Q: The target is a PilZ domain-containing protein from Thiomicrorhabdus, with this sequence: MDTAIQLDSRVKTSRKVIVHGRNGQAEGELVDLSLKGVGVIVNRGAREGTELEAEFELPALGTFRVFHLLGKVTHRHNTGDQVYLTIAFNKLNDEDQAALEDFINYKNRLSRLNKKEFS

The starting design is a 70-residue minibinder: MEEEEREERKAEERKKDFLELLAYLLAELAFELERRAKEVKDEEERRKYRELARKVMEMIRLLLEYLNSQ

In silico complex, binder last:
Amino acid sequence: MDTAIQLDSRVKTSRKVIVHGRNGQAEGELVDLSLKGVGVIVNRGAREGTELEAEFELPALGTFRVFHLLGKVTHRHNTGDQVYLTIAFNKLNDEDQAALEDFINYKNRLSRLNKKEFS
Amino acid sequence: MEEEEREERKAEERKKDFLELLAYLLAELAFELERRAKEVKDEEERRKYRELARKVMEMIRLLLEYLNSQ
């Protein structure tokens, strides 16, 4: 299992995210991702339990794909002048899950390359 | 001035996105070449796959160094 894909782990990223709420949207940074949800940093927080849609782009399944994923805030805390939110996804459809799995697999392989020049 | 800065920031985002997609595709290629090397019985073809994989991995390394310096 040491070289197997770890699809349930969180991967770190640094990509733009747009978080859509009932009363508008906020642009932020997508900083971590798993099949269960995302961590984002935004200037405007939301209470736990709030339903939000995370919109972001990732390379997956051979191309850049746009994701529009609904979820609920399950954790929040301040980080400097900003707020870190964990948004736990609602049930993913098969296509979104497969694309997220592919991206996570890629990030895990990339992490292995950075630790070793050659495997 | 503000518009010029906004357009410059968007161009940087597109370049970063393109290079990240390129790294993604190269990583897929390197993984496939390594897998083929393990499956092929002919030693000359196995060596060919390993050499190609090594070259692709070097390209990924150089690309990541560039991305990290940005």

How does it sit on the target?

A: Every structure and binding outcome here comes from computation, with no experimental measurement behind it. In the model, two binder helices meet the target. On the first, Tyr24 lies against target Pro59, Ala60, Gly62, Asp102 and Tyr106, hydrogen bonding to Asp102 and the backbone of Leu61 and Gly62. Binder Asp17 and Glu20 form salt bridges with target Arg15, while binder Glu28 and Phe31 meet target Arg109. From the second helix, Ile60 and Leu64 reach target Leu113 and Leu110.

Q: What does Lys16Arg/Phe31Val do in the binder's first helix?

A: Predicted affinity is about unchanged, so the start remains the working design. Neither lysine nor arginine at binder position 16 has a lasting target contact. Phe31 rests against target Arg109, which the shorter valine only grazes, suggesting that this contact contributes little in the starting design.

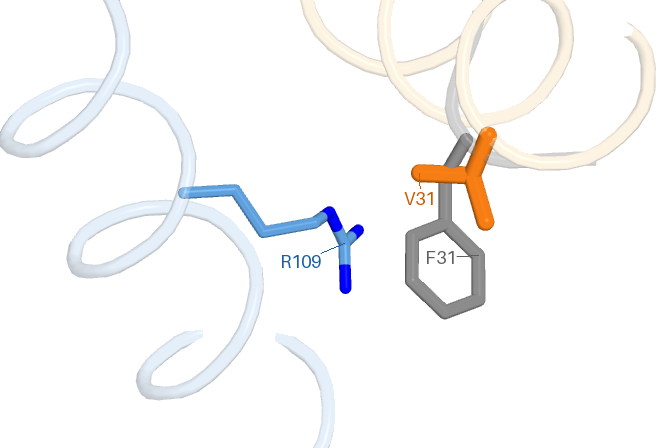
Phe31Val beside target Arg109, with the old side chain in gray, the new one in orange and the target in blue. In every panel, a dashed line is a polar contact in that particular model; the text goes by what most predictions agree on, which may be fewer bonds.

Q: And Ala53Phe/Glu58Lys, in the second helix?

A: The calculation has no real preference, and the mutant is not kept. Phenylalanine reaches target Leu113 and Phe118, where alanine has no stable contact, and position 58 stays off the interface. An added hydrophobic contact does not automatically improve a design.

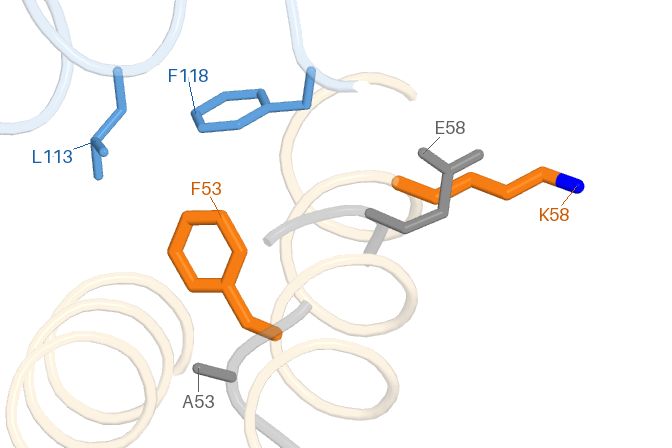
Ala53Phe/Glu58Lys with target Leu113 and Phe118.

Q: How does Ala27Trp/Phe31Tyr fare?

A: It is predicted to bind more weakly. The mutant cannot be placed reliably, so its contacts are unknown. Binder Ala27 sits against target Tyr106, where tryptophan may be too bulky, but the hydroxyl added at position 31 could also be responsible.

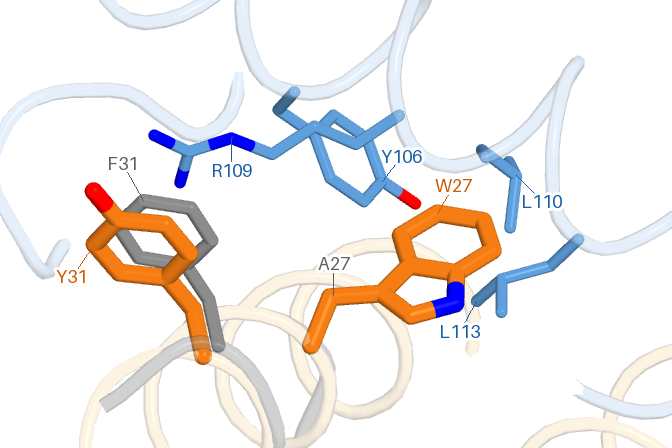
Ala27Trp/Phe31Tyr laid onto the working design's pose, with target Tyr106, Arg109, Leu110 and Leu113.

Q: What about Leu21Tyr/Phe31Tyr?

A: This pair is expected to reduce affinity, and its binding geometry is uncertain. Binder Leu21 ordinarily nestles against target Thr63 and Phe64, a spot that may not suit a larger, more polar ring. Phe31Tyr is again a suspect, though neither mutation is isolated.

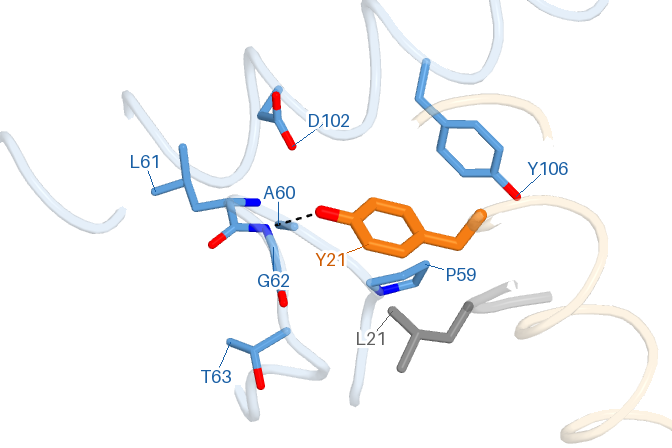
Leu21Tyr with target Pro59 through Thr63, Asp102 and Tyr106.

Q: What happens with Lys16Tyr/Tyr24Trp?

A: The calculation disfavors it and finds no dependable arrangement. Since binder Lys16 has no regular partner, Tyr24 is the likelier explanation. Tryptophan remains aromatic, but it is larger and lacks the hydroxyl with which tyrosine can hydrogen bond to the target's loop and Asp102.

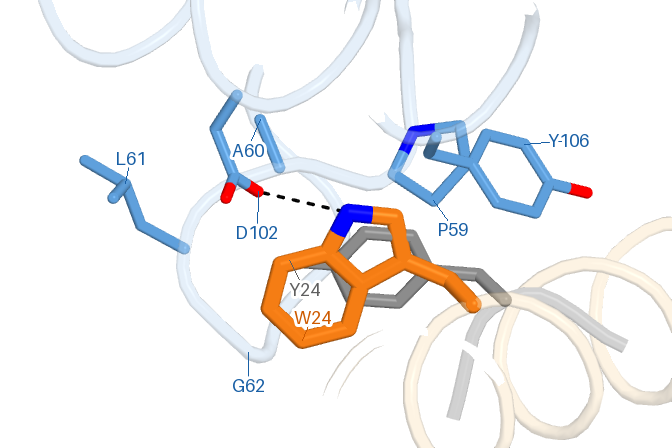
Tyr24Trp with target Pro59 through Gly62, Asp102 and Tyr106.

Q: And Glu13Gln/Phe18Asp?

A: Modelled binding stays about level, and the working design stands. Neither first-helix position holds a steady target contact before or after, which may be why even trading an aromatic ring for an acid is tolerated.

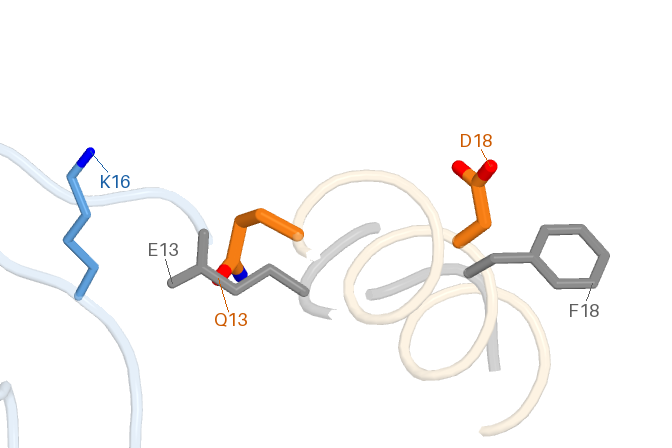
Glu13Gln/Phe18Asp with target Lys16.

Q: What comes of Tyr24Asn/Leu64Tyr?

A: Weaker binding is predicted, with no trustworthy placement. Asparagine can hydrogen bond, but is probably too short to span the target's loop and Asp102 as Tyr24 does. The other mutation puts a bulky ring where binder Leu64 meets target Leu110, and may share the blame.

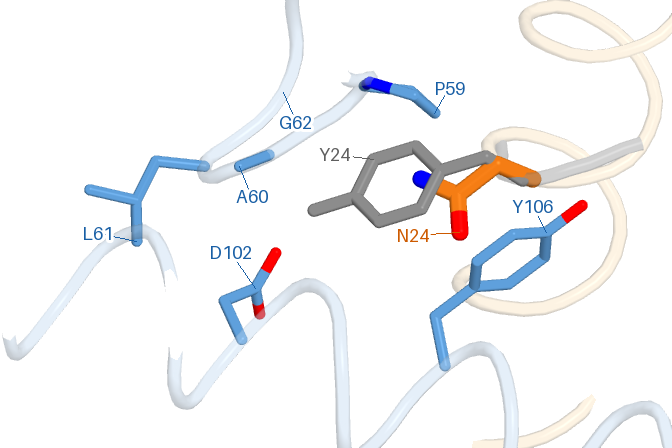
Tyr24Asn laid onto the working design's pose, with target Pro59 through Gly62, Asp102 and Tyr106.

Q: How about Leu21Val/Leu25Phe?

A: Affinity is expected to fall. Binder Leu21 touches target Thr63 and Phe64, and binder Leu25 touches target Gly62. Both replacements remain hydrophobic, so shape may matter along this stretch, but the mutant's position is too uncertain to show how.

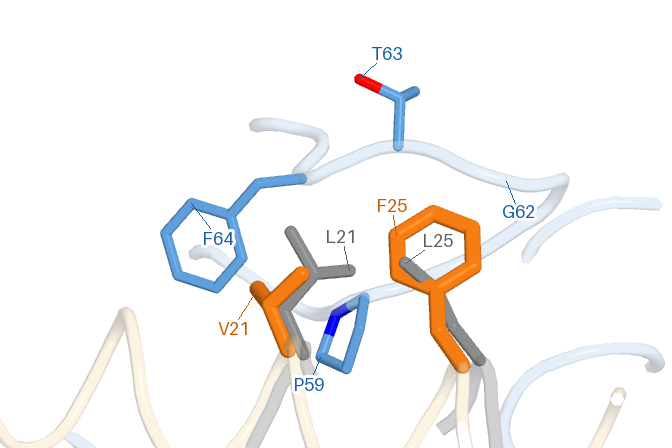
Leu21Val/Leu25Phe with target Pro59, Gly62, Thr63 and Phe64.

Q: What does Glu28Pro/Arg54Lys do?

A: It makes little difference to predicted affinity and is not adopted. Proline gives up Glu28's salt bridge to target Arg109, but also removes a negative charge near target Asp102, so the effects may cancel. Binder Lys54 just brushes target Phe118, where arginine has no steady contact. Binder Glu20 also gains a hydrogen bond and packing with target Tyr106, and binder Phe31 reaches target Arg112, perhaps offsetting proline's usual cost in a helix.

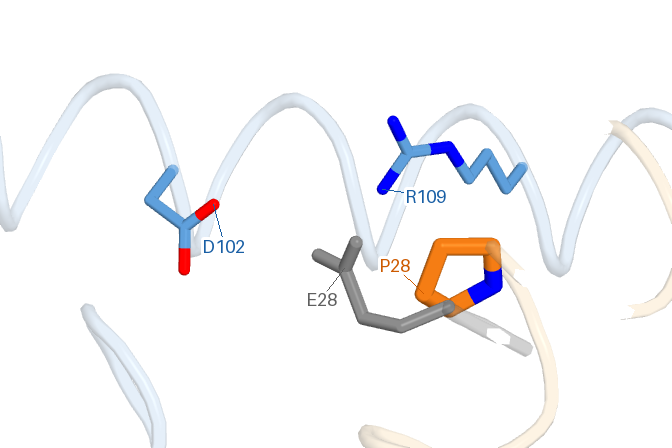
Glu28Pro with target Asp102 and Arg109.

Q: And Met57Leu/Leu64Glu, in the second helix?

A: This mutant is predicted to bind far more tightly and becomes the working design. Met57 only skims target Leu113 and Phe118, whereas leucine settles against both and against Glu117. Glu64 largely gives up leucine's contact with target Leu110. Elsewhere, binder Phe31 gains target Tyr106 and Leu110, binder Glu13 forms a salt bridge with target Lys16, and binder Leu21 loses target Phe64. Branched leucine plausibly seats the binder better on the target's hydrophobic helical face, though the two mutations cannot be credited separately.

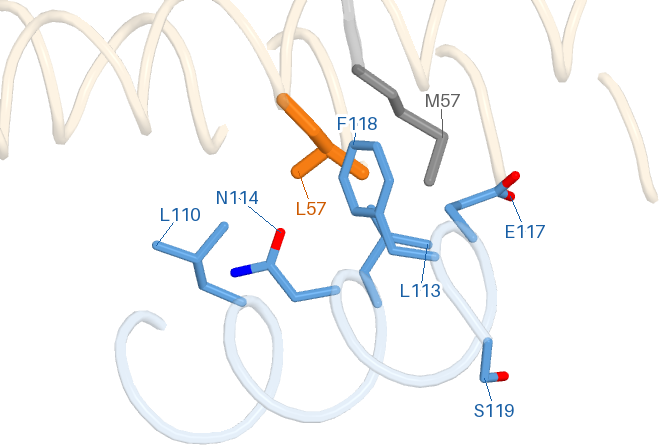
Met57Leu with target Leu110, Leu113, Asn114, Glu117, Phe118 and Ser119.

Q: From there, what does Phe31Tyr/Glu45Lys do?

A: It is expected to reduce affinity sharply, and no reliable complex emerges. Binder Phe31 now lies among target Tyr106, Arg109, Leu110 and Leu113, where a hydroxyl may be costly to bury. Binder Glu45 is off the interface, although reversing its charge could matter too.

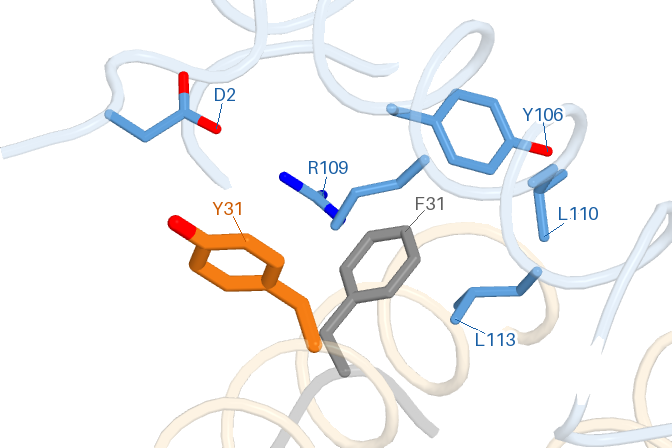
Phe31Tyr with target residues including Tyr106, Arg109, Leu110 and Leu113.

Q: What about Glu20Asp/Glu34Met, in the first helix?

A: The pair is expected to enhance affinity greatly, and both mutations join the working design. The shorter Asp20 keeps the salt bridge to target Arg15 and adds packing against Pro59 and Phe64. Met34 preserves contact with target Leu113 while removing an acid near target Glu117. Binder Arg50 now pairs with that glutamate, while binder Asp17 loses its bridge to Arg15. Closer packing and relief of repulsion may both contribute.

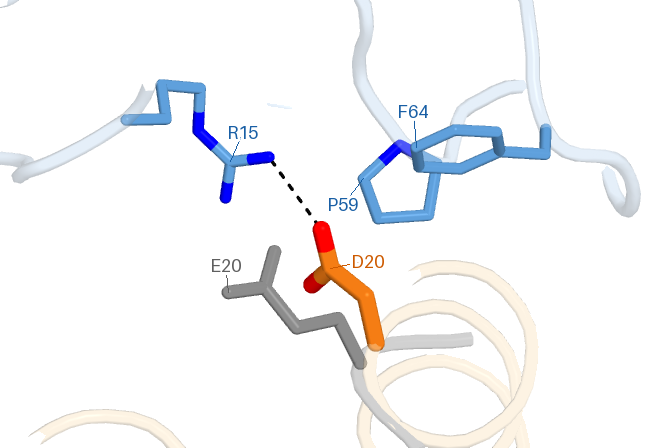
Glu20Asp with target Arg15, Pro59 and Phe64.

Q: How does Glu65Ala/Leu67Tyr compare?

A: The calculation strongly disfavors it. These positions near the end of the second helix have no persistent target contact in either design, and binder Ala27 even gains one with target Leu110. The contacts do not explain this result.

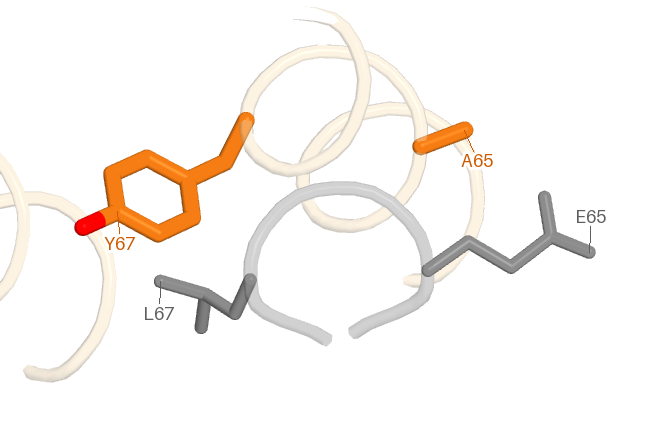
Glu65Ala/Leu67Tyr with the old binder laid onto the new pose and no target residue close enough to draw.

Q: And Leu57Val/Glu58Val?

A: Much weaker binding is predicted. Val57 retains target Leu113 and Phe118 but no longer reaches Glu117, and position 58 loses its faint touch on Phe118. Binder Arg54 also loses the packing and salt bridge it has with Glu117 in the working design. Binder Met34 and Ala53 gain contacts on this patch, apparently without compensating. Valine's shorter reach and poorer fit to helices are plausible causes.

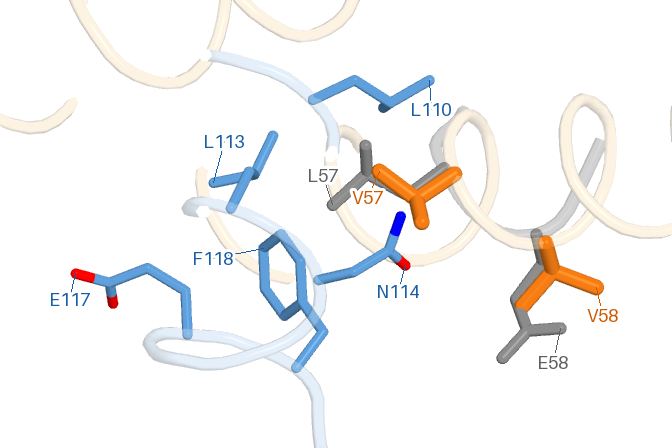
Leu57Val/Glu58Val with target Leu110, Leu113, Asn114, Glu117 and Phe118.

Q: What happens with Ala27Pro/Glu58Asp?

A: Expected affinity drops steeply, and the model cannot settle on a placement. Proline may distort the first helix just where Ala27 meets target Tyr106. Binder Glu58 hardly reaches target Phe118, but aspartate could make the second helix less stable.

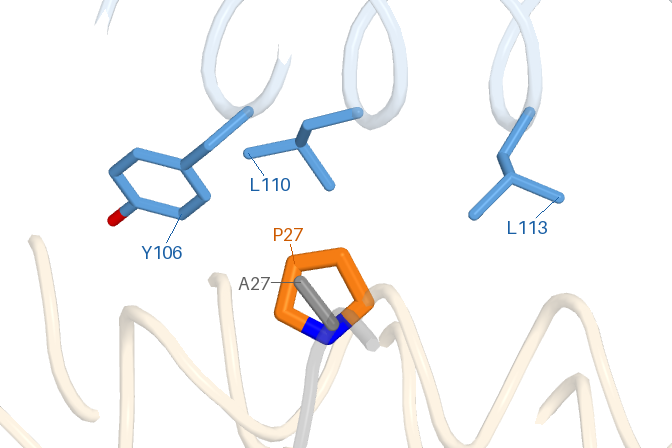
Ala27Pro with target Tyr106, Leu110 and Leu113.

Q: What is the effect of Glu13Asp/Arg54Tyr?

A: This mutant is predicted to bind far more weakly. Binder position 13 now only grazes target Lys16 with either acid. Arg54, however, lies against target Glu117 and Phe118, forming a salt bridge to the glutamate and a hydrogen bond to its backbone. Tyrosine keeps only the packing on Glu117. Binder Arg50 also loses its bridge, and binder Leu57 loses Phe118, suggesting that a positive side chain at 54 supports the whole patch.

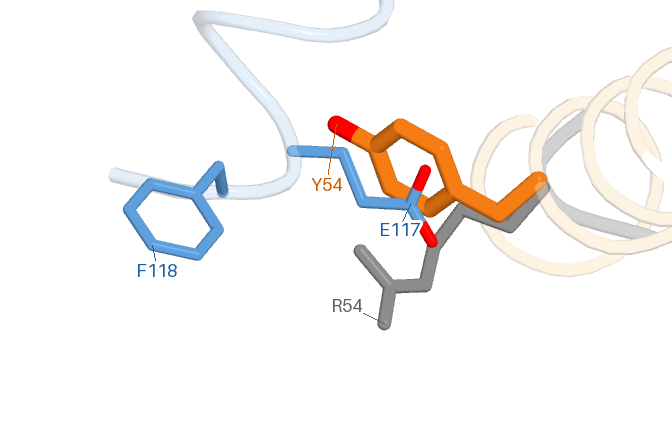
Arg54Tyr with target Glu117 and Phe118.

Q: How about Leu25Ile/Ala30Gly?

A: It is heavily disfavored by the calculation, with no well-defined binding mode. Binder Leu25 and Ala30 make only glancing contact with target Gly62 and Leu113, respectively, so direct contacts explain little. Flexible glycine and beta-branched isoleucine may weaken the first helix.

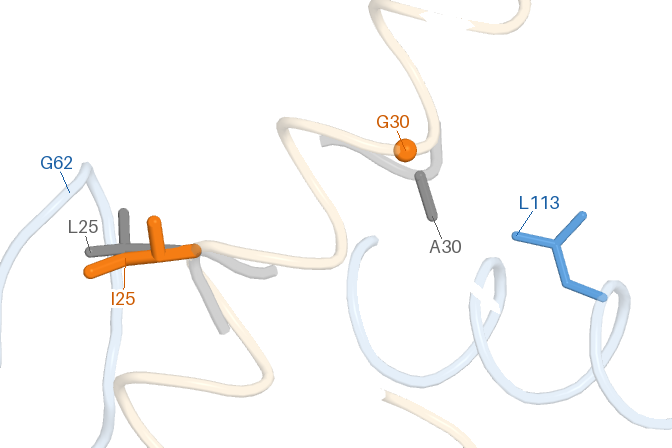
Leu25Ile/Ala30Gly with target Gly62 and Leu113.

Q: What does Phe31Trp/Arg54Leu do?

A: A large loss of affinity is expected, and the new contacts cannot be assigned. Tryptophan may overfill Phe31's site on the target helix, while leucine cannot reproduce Arg54's salt bridge to target Glu117. Either could account for the loss.

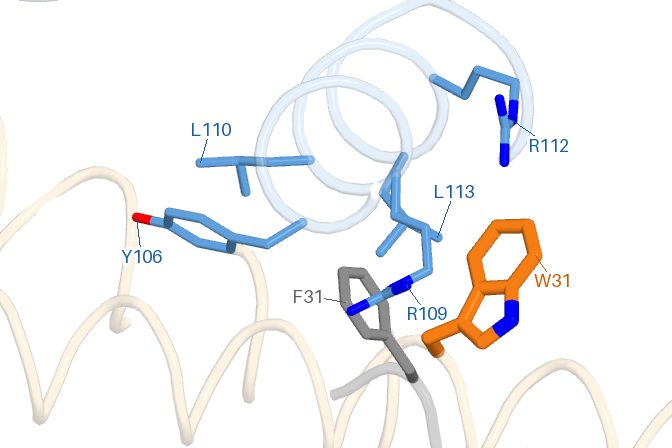
Phe31Trp with target Tyr106, Arg109, Leu110, Arg112 and Leu113.

Q: And Tyr24Gln/Met34Arg?

A: Binding is predicted to be much weaker, with the pose left in doubt. Glutamine lacks the ring that Tyr24 sets between the target's loop and Tyr106, and arginine puts a charge where Met34 meets hydrophobic target Leu113. Both are plausible liabilities.

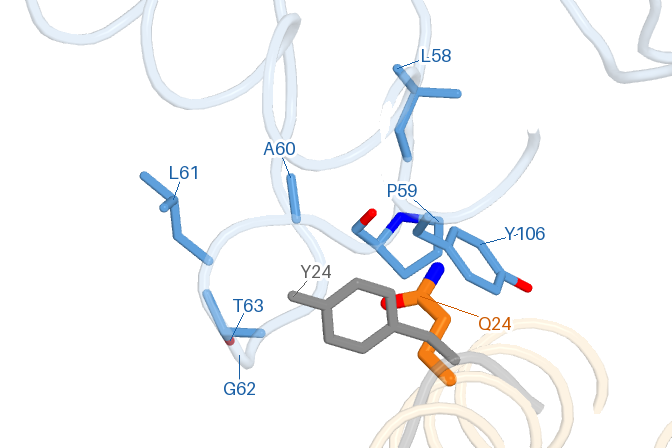
Tyr24Gln laid onto the working design's pose, with target Leu58 through Thr63 and Tyr106.

Q: Which design comes out best overall?

A: The one carrying Glu20Asp/Glu34Met/Met57Leu/Leu64Glu. It is predicted to bind far more tightly than the start, and its interface is modelled with confidence. Its sequence is: MEEEEREERKAEERKKDFLDLLAYLLAELAFELMRRAKEVKDEEERRKYRELARKVLEMIRLLEEYLNSQ

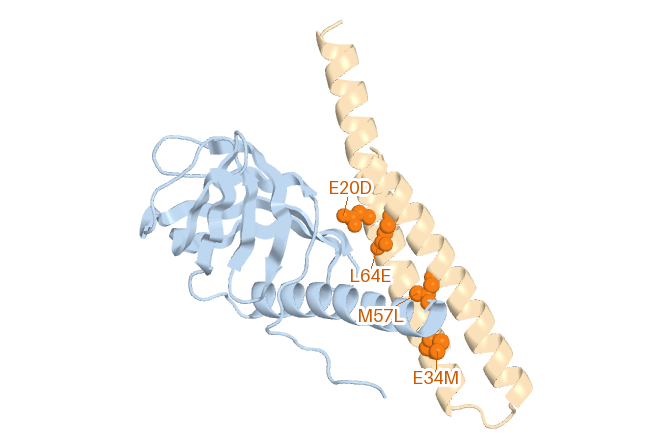
The whole final complex, with the target pale blue, the binder pale orange and side chains that differ from the start as orange spheres.

Q: What does this target want from a binder?

A: On the binder's first helix, the predictions favor tyrosine at 24, packing and hydrogen bonding between the target's Leu61–Gly62 loop and Asp102, and phenylalanine at 31 against target Tyr106, Arg109, Leu110 and Leu113. Around these they favor a short acid at 20 for target Arg15, leucine at 21, a small alanine at 27 and an uncharged, hydrophobic residue at 34. On the second helix, they favor leucine at 57 against target Leu113 and Phe118, with arginines at 50 and 54 facing target Glu117.

Mutants that replace Tyr24, enlarge Phe31, shorten Leu57 or remove the charge at 54 are all disfavored, as are those with proline at 27 or glycine at 30, although proline at 28 is tolerated in the starting design. Because the mutations come in pairs, each single-position preference is an inference. Together they point to closely fitted hydrophobic side chains along the target helix, flanked by charges that complement target Arg15 and Glu117.